Minibinder design against a Selenomonas flagellar brake protein

The target is a flagellar brake protein from an unclassified Selenomonas, possibly a single domain of it. The site is a surface of strands and adjoining loops, and the binder is a helical protein of 72 residues.

Target sequence: MTVSTLASVERVQMRRFVRVPIPLPIQVKLPGAHGSMQNTIDATLVDISGGGICFAHTDEVLLHEKIIITIPDLPRYGTLHTEARTERCTKIPVFSGTVFHIGASFEDNLAPRQQDKLIQCIFELQRSYLQKGLRTPIK

Starting binder sequence: MSLAERLNERSKSSWERYRETGDRRYYELAYRDAMLAAEVARREGDHDGAQQYEDQAIYAQMTFKRDERARQ

Predicted complex (target, then binder):
Amino acid sequence: MTVSTLASVERVQMRRFVRVPIPLPIQVKLPGAHGSMQNTIDATLVDISGGGICFAHTDEVLLHEKIIITIPDLPRYGTLHTEARTERCTKIPVFSGTVFHIGASFEDNLAPRQQDKLIQCIFELQRSYLQKGLRTPIK
Amino acid sequence: MSLAERLNERSKSSWERYRETGDRRYYELAYRDAMLAAEVARREGDHDGAQQYEDQAIYAQMTFKRDERARQ
């Protein structure tokens, strides 16, 4: 039996996806608010997990909306293209303005093999960060 | 003053110069220094500080891209 030093394994028995910070350019296709053509925005990935992403943009987005996410070159994965649903939008003040962090869930839109591949990619990225002496937060 | 804080202050100064002049070289310095500040903060375990520095860099980059599109 392996004993974990991380905040007691018994208190964190819920399944949780590991989150890795990775600032990458991404594209997000938003639904047309007026029933018109969908709008594609440029955004920056903040972090990614097997269950979803957080991305940054300079404007708010509507919550609980289906969006289409494209990450063209996720290291060790390739292109991730999938639907997600927005769940959180947090206003982040910075020196010269405001950034919004948008949390979005993949829900059931990733095939199990895609999700497994993504989780493996995230573990490899986390290991790469530790080898560089960087620390990653654990949700 | 920590190294991360010194880099962040230099980043902010460069950003102000970019806003005043429109010279993209100041944007490039601002972005670089904010991202370096974030890297230093991560190495020291200051994850909240690192995210703040990254958010400043993200804001600068999105603003710069918007400015470049407007010039065309």
């Amino acid at each position: 039996m392996t004993v974990s030093t991380l905040a007691s394994v018994e208190r964190v028995q819920m399944r949780r996806f590991v989150r890795v910070p990775i600032p990458l350019p991404i594209q997000v296709k938003l639904p047309g608010a007026h029933g018109s053509m969908q709008n594609t925005i440029d955004a920056t990935l903040v972090d990614i997990s097997g269950g979803g992403i957080c991305f940054a943009h300079t404007d708010e987005v509507l919550l609980h909306e289906k969006i289409i996410i494209t990450i063209p070159d996720l290291p060790r994965y390739g292109t991730l293209h999938t639907e997600a649903r927005t769940e959180r939008c947090t206003k982040i003040p910075v020196f010269s303005g405001t950034v919004f962090h948008i949390g979005a869930s993949f829900e059931d839109n990733l095939a199990p093999r895609q999700q497994d591949k993504l989780i493996q990619c995230i573990f490899e990225l986390q290991r790469s960060y530790l080898q560089k002496g960087l620390r990653t937060p654990i949700k | 003053m920590s190294l991360a804080e010194r880099l962040n202050e230099r980043s902010k100064s460069s950003w102000e110069r970019y806003r005043e002049t429109g010279d993209r070289r100041y944007y490039e310095l601002a972005y670089r220094d904010a991202m370096l500040a974030a890297e230093v903060a991560r190495r020291e375990g200051d994850h909240d500080g690192a995210q703040q520095y990254e958010d400043q860099a993200i804001y600068a980059q999105m603003t710069f891209k918007r400015d470049e599109r407007a010039r065309q």

At the start, binder helix 3 lies against target strand residues including T44, I92 and H101, while helix 1 meets the target loop at F95 and S96. All structures and changes in binding here come from computation, not measurement. Each variant is compared with the parent sequence, the best design up to that point.

(1) The R66K variant is predicted to bind about as strongly as the parent sequence. On helix 3, lysine makes the same hydrogen bond to target T58 that arginine does, so either long, basic donor seems to serve. R66 stays.

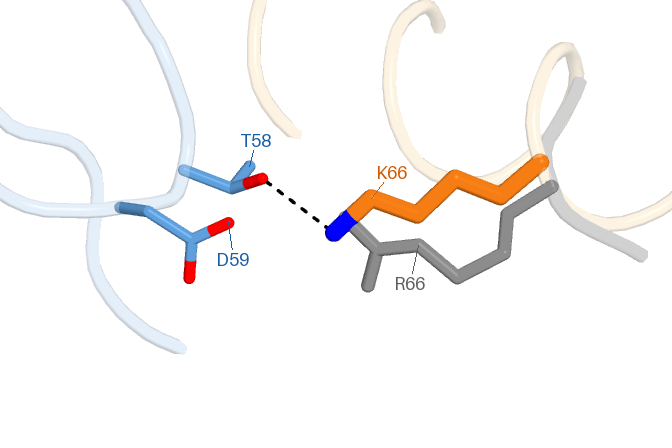
R66K beside target T58 and D59, with the old side chain gray, the new one orange and target residues blue. Throughout, dashed lines are the polar contacts of just the one model drawn; the discussion ignores those that don't recur across predictions.

(2) With H47D, the modelled hold on the target is essentially unchanged. The helix 3 histidine rests against target R135, whereas aspartate finds no lasting partner, which suggests that this contact contributes little. H47 is retained.

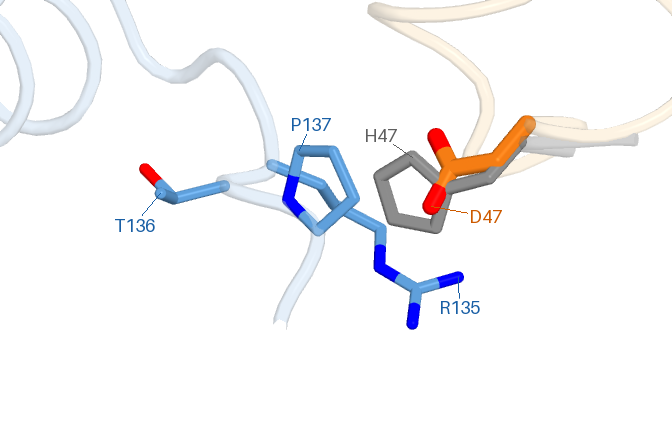
H47D with target R135, T136 and P137.

(3) Versus the parent sequence, Q52M is predicted to be the weaker binder. The helix 3 glutamine only grazes target P93, and methionine makes no persistent contact. So small a difference does not explain the loss. The replacement is dropped.

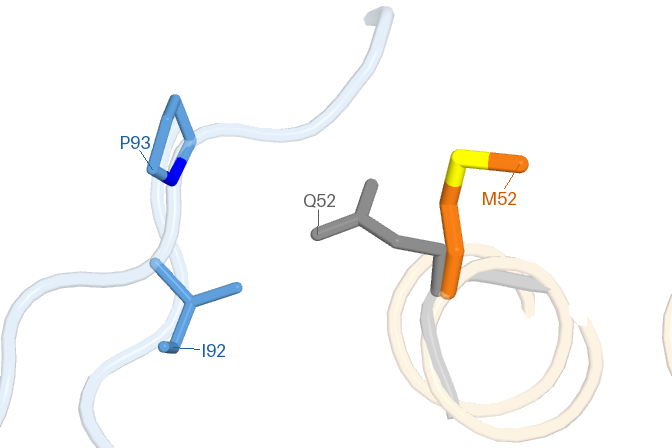
Q52M with target I92 and P93.

(4) Under K65R, computed affinity goes up. Lysine at this helix 3 position has no stable partner, but arginine reaches target P25. The binder shifts: its M62 gains target V99, its R42 nears the like-charged target R19, and its Q51 and I58 lose contact with target H101 and A56, respectively. The broad guanidinium group, able both to lie against a ring and to donate hydrogen bonds, plausibly anchors this end of the helix. K65R joins the parent sequence.

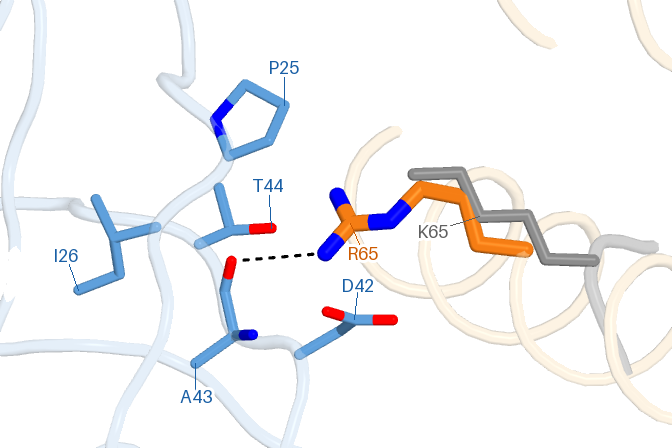
K65R with target P25, I26, D42, A43 and T44.

(5) The E39K+Q51E variant is expected to bind more strongly. On helix 2, E39 only brushes target T136, while K39 leans on target L134. On helix 3, Q51 skims target R19 and H101, while E51 settles against R19. Binder Q56 also gains a hydrogen bond to the target F95 backbone. An acid beside arginine is chemically favorable, but this variant cannot apportion the credit. Both replacements are carried forward.

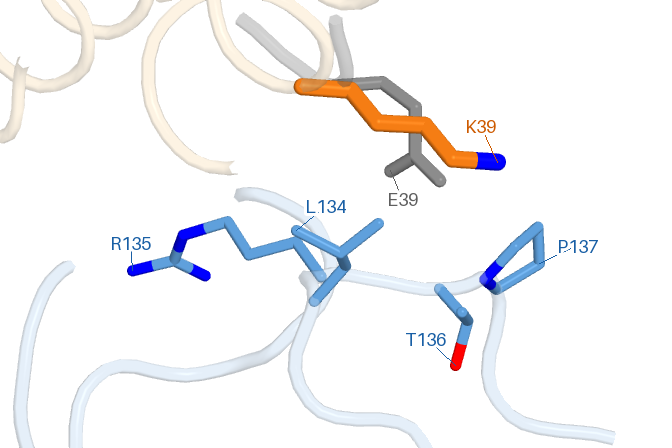
E39K with target L134, R135, T136 and P137.

(6) With K12F+Q52N, the predicted hold on the target loosens greatly. In the parent sequence, K12 on helix 1 lies against target F95, and Q52 now hydrogen-bonds to the target P93 backbone. The variant cannot be placed reliably on the target, so its contacts are unknown and neither replacement can be singled out. Both are discarded.

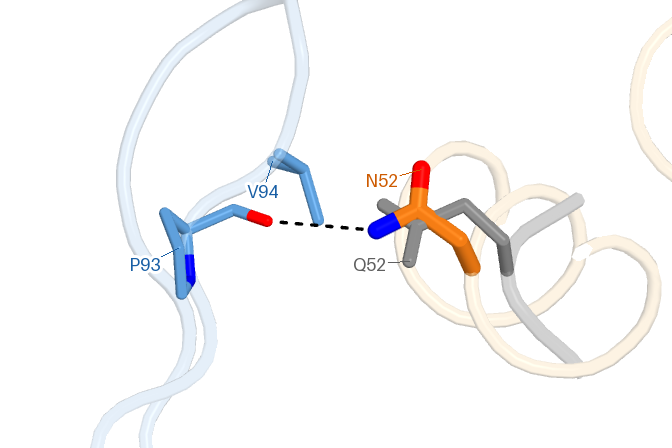
Q52N with target P93 and V94.

(7) Versus the parent sequence, M62L is modelled as the stronger binder. Both helix 3 side chains touch target A56, H57 and T58, but leucine trades target V99 for A43. Binder Y59 gains contact with target T58, while binder Q56 lets go of target F95. Branched and less flexible than methionine, leucine may fit this patch more snugly. M62L enters the parent sequence.

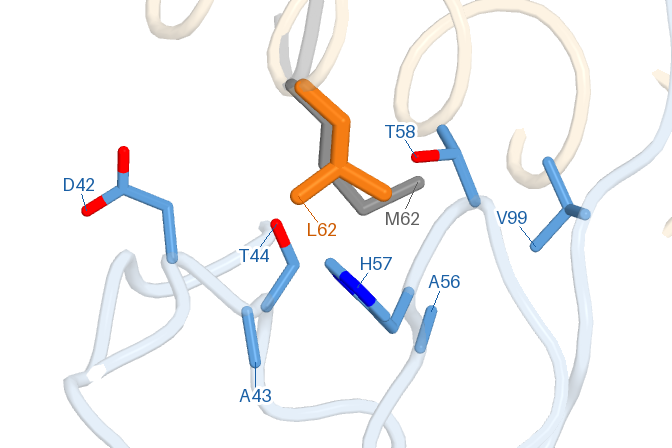
M62L with target A43, A56, H57, T58 and V99.

(8) Under D55F, predicted affinity goes down. The helix 3 aspartate forms a salt bridge with target R19, hydrogen-bonds to target H101 and touches target I92. Phenylalanine sits against I92 and H101 but can make neither polar interaction. Binder W15 also loses target S96, and new contacts from binder N8, Y53 and Q56 to target F95 do not compensate. This spot appears to prefer a small polar group to a ring. D55 stays.

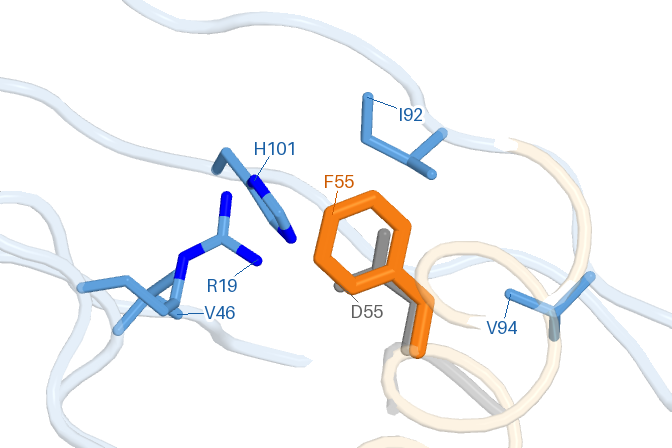
D55F with target R19, I92 and H101.

(9) The K39E variant, a reversion, is computed to bind about as strongly. In the current parent sequence, K39 has no lasting target contact, and glutamate has none either. The bridge from binder D55 to target R19 disappears without evident cost. This points to Q51E as the likelier source of the gain in variant 5, although the background has since changed. K39 remains.

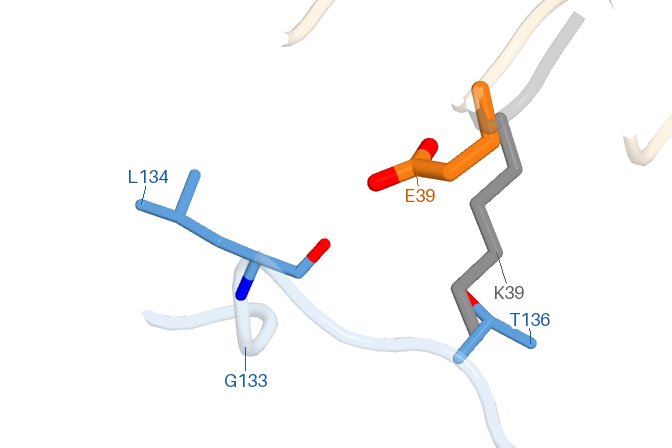
K39E with target G133, L134 and T136.

(10) With Q52Y, the expected hold on the target is about the same. Q52 now has no regular partner, whereas tyrosine lies against target V94 and hydrogen-bonds to the target F95 backbone. Binder Q56 also regains F95, while binder D55 loses its bridge to target R19. The added loop contacts bring no net benefit, and Q52 is kept.

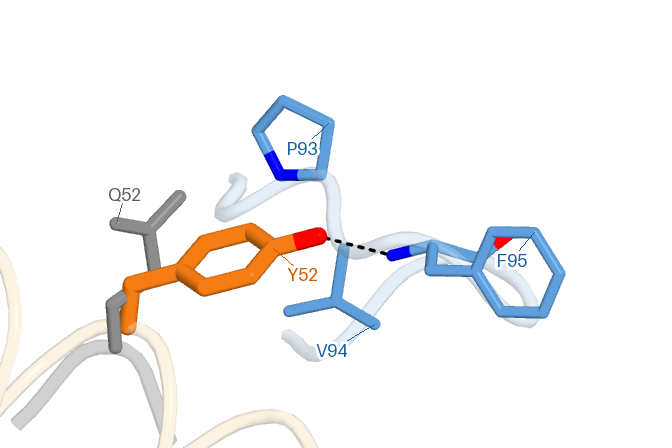
Q52Y with target P93, V94 and F95.

(11) Versus the parent sequence, A60F is predicted to be an equally good binder. Neither side chain at this helix 3 position engages the target, which probably explains why the bulk is tolerated. Elsewhere, binder Q56 gains target F95, while binder W15, D55 and Y59 give up some interactions. A60 stays.

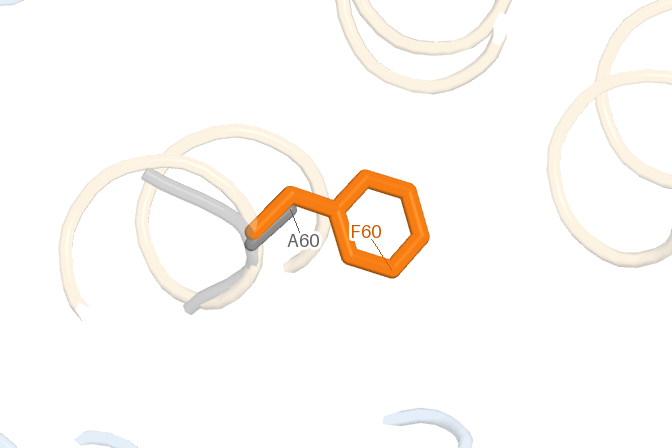
A60F, with no target residue close enough to draw.

(12) Under D48A, modelled affinity holds roughly steady. Neither aspartate nor alanine maintains a target contact from this part of helix 3, so the charge seems dispensable. The parent sequence is unchanged.

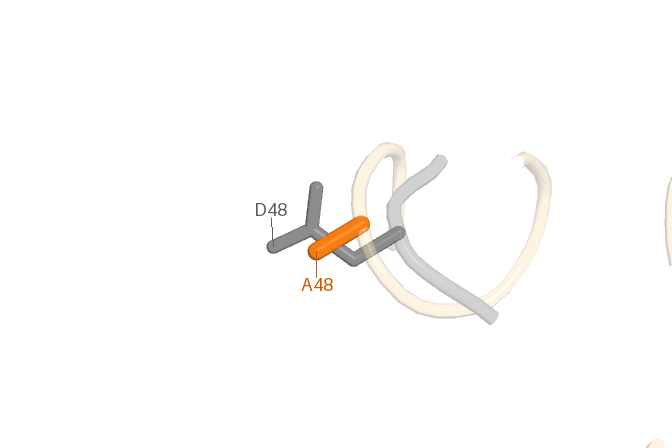
D48A, with no target residue near enough to show.

(13) The Q61M variant is predicted to bind less strongly. Glutamine on helix 3 hydrogen-bonds to target T44, while methionine substitutes nonpolar contact with target P23, P25 and T44. Binder R65 loses its hydrogen bond to the target A43 backbone, binder L62 slips from target A56 toward D42, and binder D55 loses its salt bridge. The polar network along this strand seems worth more than extra hydrophobic surface. Q61 is retained.

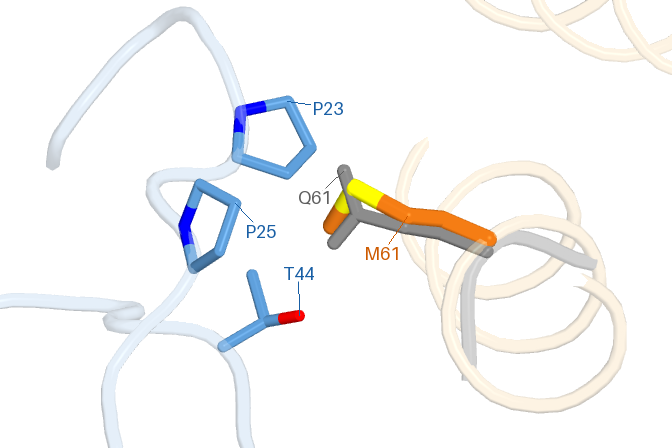
Q61M with target P23, P25 and T44.

(14) With Q52Y+D55F, the computed hold on the target loosens sharply. The binder changes position, and Y52, like Q52, has no stable partner. F55 moves to target P23 and V46, abandoning the aspartate's contacts with target R19, I92 and H101. Binder Y59 takes up a hydrogen bond to H101, while binder M35 leaves P23. Alone, Q52Y is neutral and D55F less damaging, so two rings about a helical turn apart may be hard to accommodate together. Neither is kept.

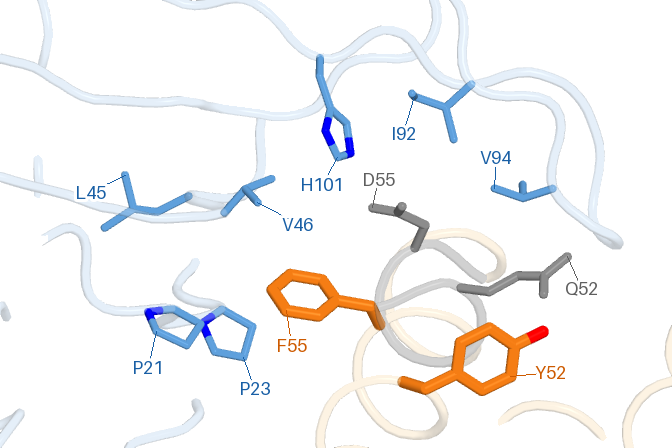
Q52Y+D55F with target P21, P23, V46, I92 and H101.

(15) Versus the parent sequence, D55F+Q56N is predicted to be a much weaker binder. F55 again touches target I92 and H101 without the aspartate's polar bonds. Next to it, Q56 only skims target V94 and F95, whereas N56 rests against F95 and hydrogen-bonds to its backbone. Binder Y59 gains F95 but loses target T58. The loss exceeds that of D55F alone, so Q56N seems to add harm in this setting, for reasons its own contacts do not reveal. Both are dropped.

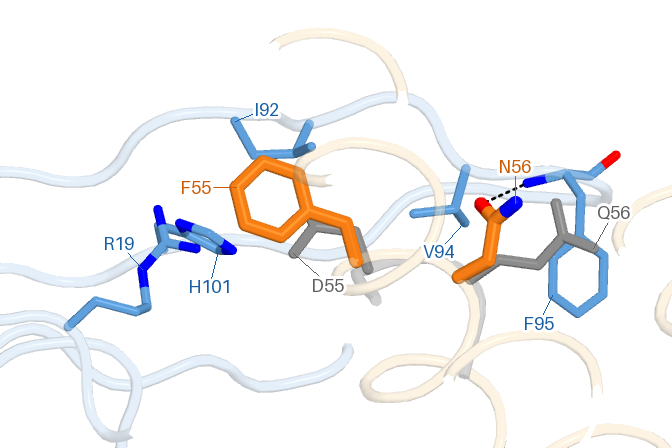
D55F+Q56N with target R19, I92, V94, F95 and H101.

(16) Under L62V, expected affinity goes down. Valine still touches target A43 and T58 but not A56 or H57, and binder D55 loses its salt bridge. Valine is probably too short to cover a patch that leucine and methionine both reach, and it also favors helices less. L62 stays.

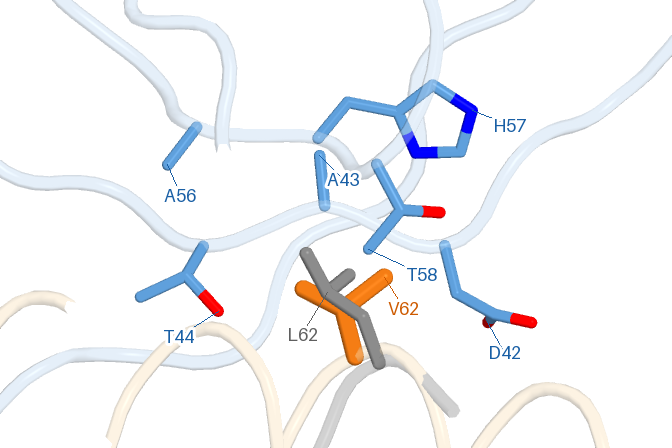
L62V with target A43, A56, H57 and T58.

(17) The Q61I+R65V variant is modelled to bind far less strongly. I61 touches target P23 in place of the hydrogen bond to target T44. In the parent sequence, R65 lies against target P25, hydrogen-bonds to the target I26 and A43 backbones and forms a salt bridge with target D42. V65 keeps only a nonpolar contact with D42. Binder L62 also loses target A56. Stripping out these polar bonds likely explains the drop, though the replacements cannot be separated. Both are rejected.

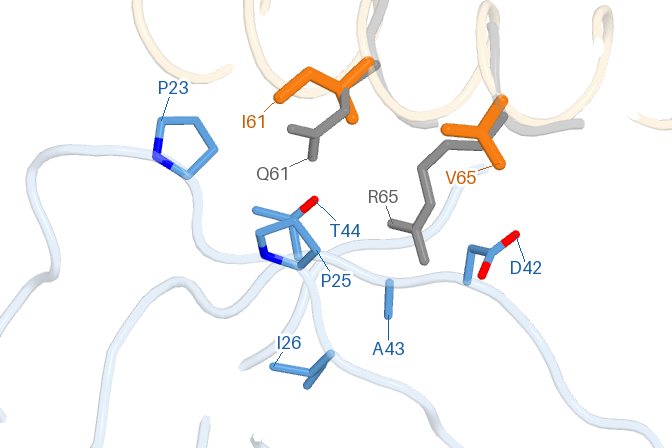
Q61I+R65V with target P23, P25, I26, D42, A43 and T44.

(18) With K12F+L62Y, the predicted hold on the target loosens greatly. The replacements alter both the lysine against target F95 and the leucine against target A43, A56, H57 and T58, and no dependable bound arrangement emerges. K12F is shared with variant 6, which makes it suspect, but it is never tested alone, and tyrosine may also be too bulky at position 62. Neither is adopted.

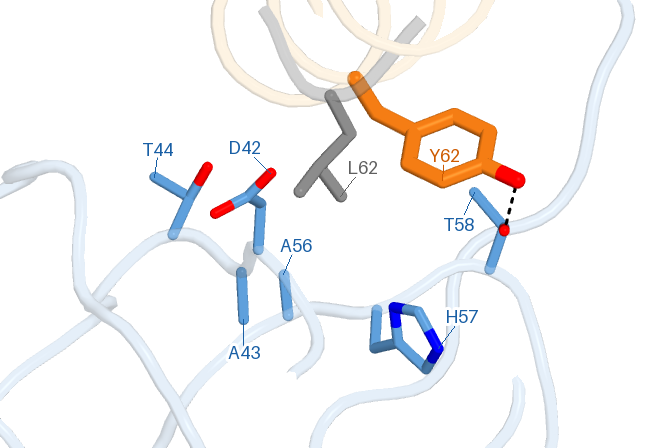
L62Y with target A43, A56, H57 and T58.

(19) Versus the parent sequence, E16K+E51D is computed to be about as good a binder. On helix 1, K16 rests against target F95 just as glutamate does, suggesting that chain length matters more there than charge. D51 turns the glutamate's contact with target R19 into a salt bridge, while binder D55 loses its own. One acid may simply stand in for another. The parent sequence stands.

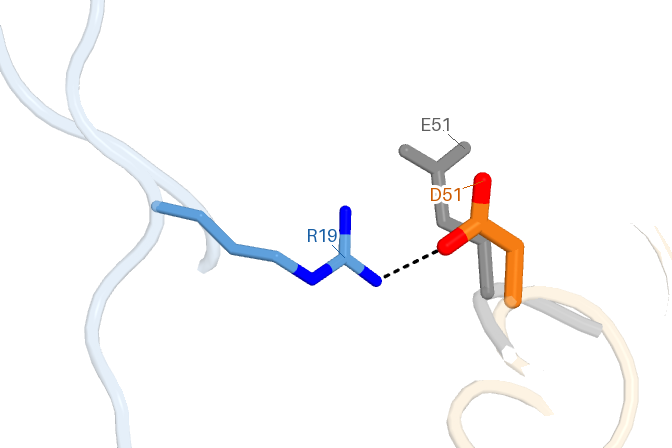
E51D with target R19.

The best design is variant 7, which carries E39K+Q51E+M62L+K65R. It is predicted to bind far more strongly than the starting design, and its interface is modelled with confidence.

Final binder sequence: MSLAERLNERSKSSWERYRETGDRRYYELAYRDAMLAAKVARREGDHDGAEQYEDQAIYAQLTFRRDERARQ

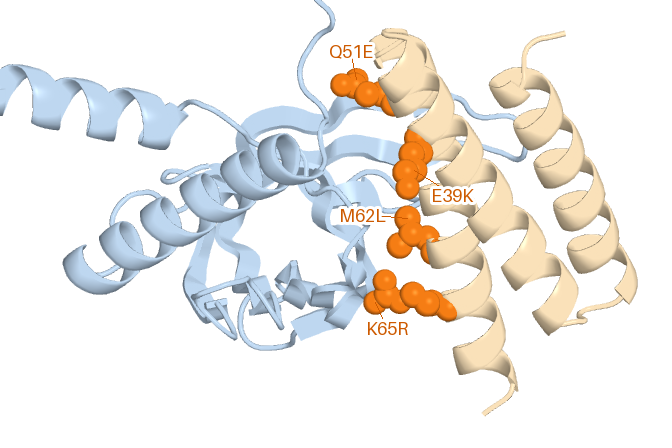
The whole final complex, with the target pale blue, the binder pale orange and side chains that differ from the start as orange spheres.

For this target, the predictions favor an interface carried mainly by helix 3. They favor arginine at binder position 65, reaching target P25, D42 and the nearby backbone, and glutamine at 61, bonding to target T44. Position 62 does best with leucine, a medium-sized hydrophobic side chain against target A43, A56, H57 and T58. Position 55 suits aspartate beside target H101, with further acids at 51 and 54 facing target R19, although the D55 salt bridge itself can lapse harmlessly. Position 66 accepts arginine or lysine. Binder I58, Y59 and R69 also line the interface, with Y59 spanning the target loop around S96, but they are never varied. On helix 1, K12, W15 and E16 meet that same loop.

The predictions disfavor phenylalanine at binder position 55, valine at 62, methionine at 52, hydrophobic replacements for the polar bonds at 61 and 65 and, less certainly, phenylalanine at 12. Positions 39, 47, 48 and 60 tolerate the replacements tried on their own, and extra contact with target F95 does not by itself improve predicted binding.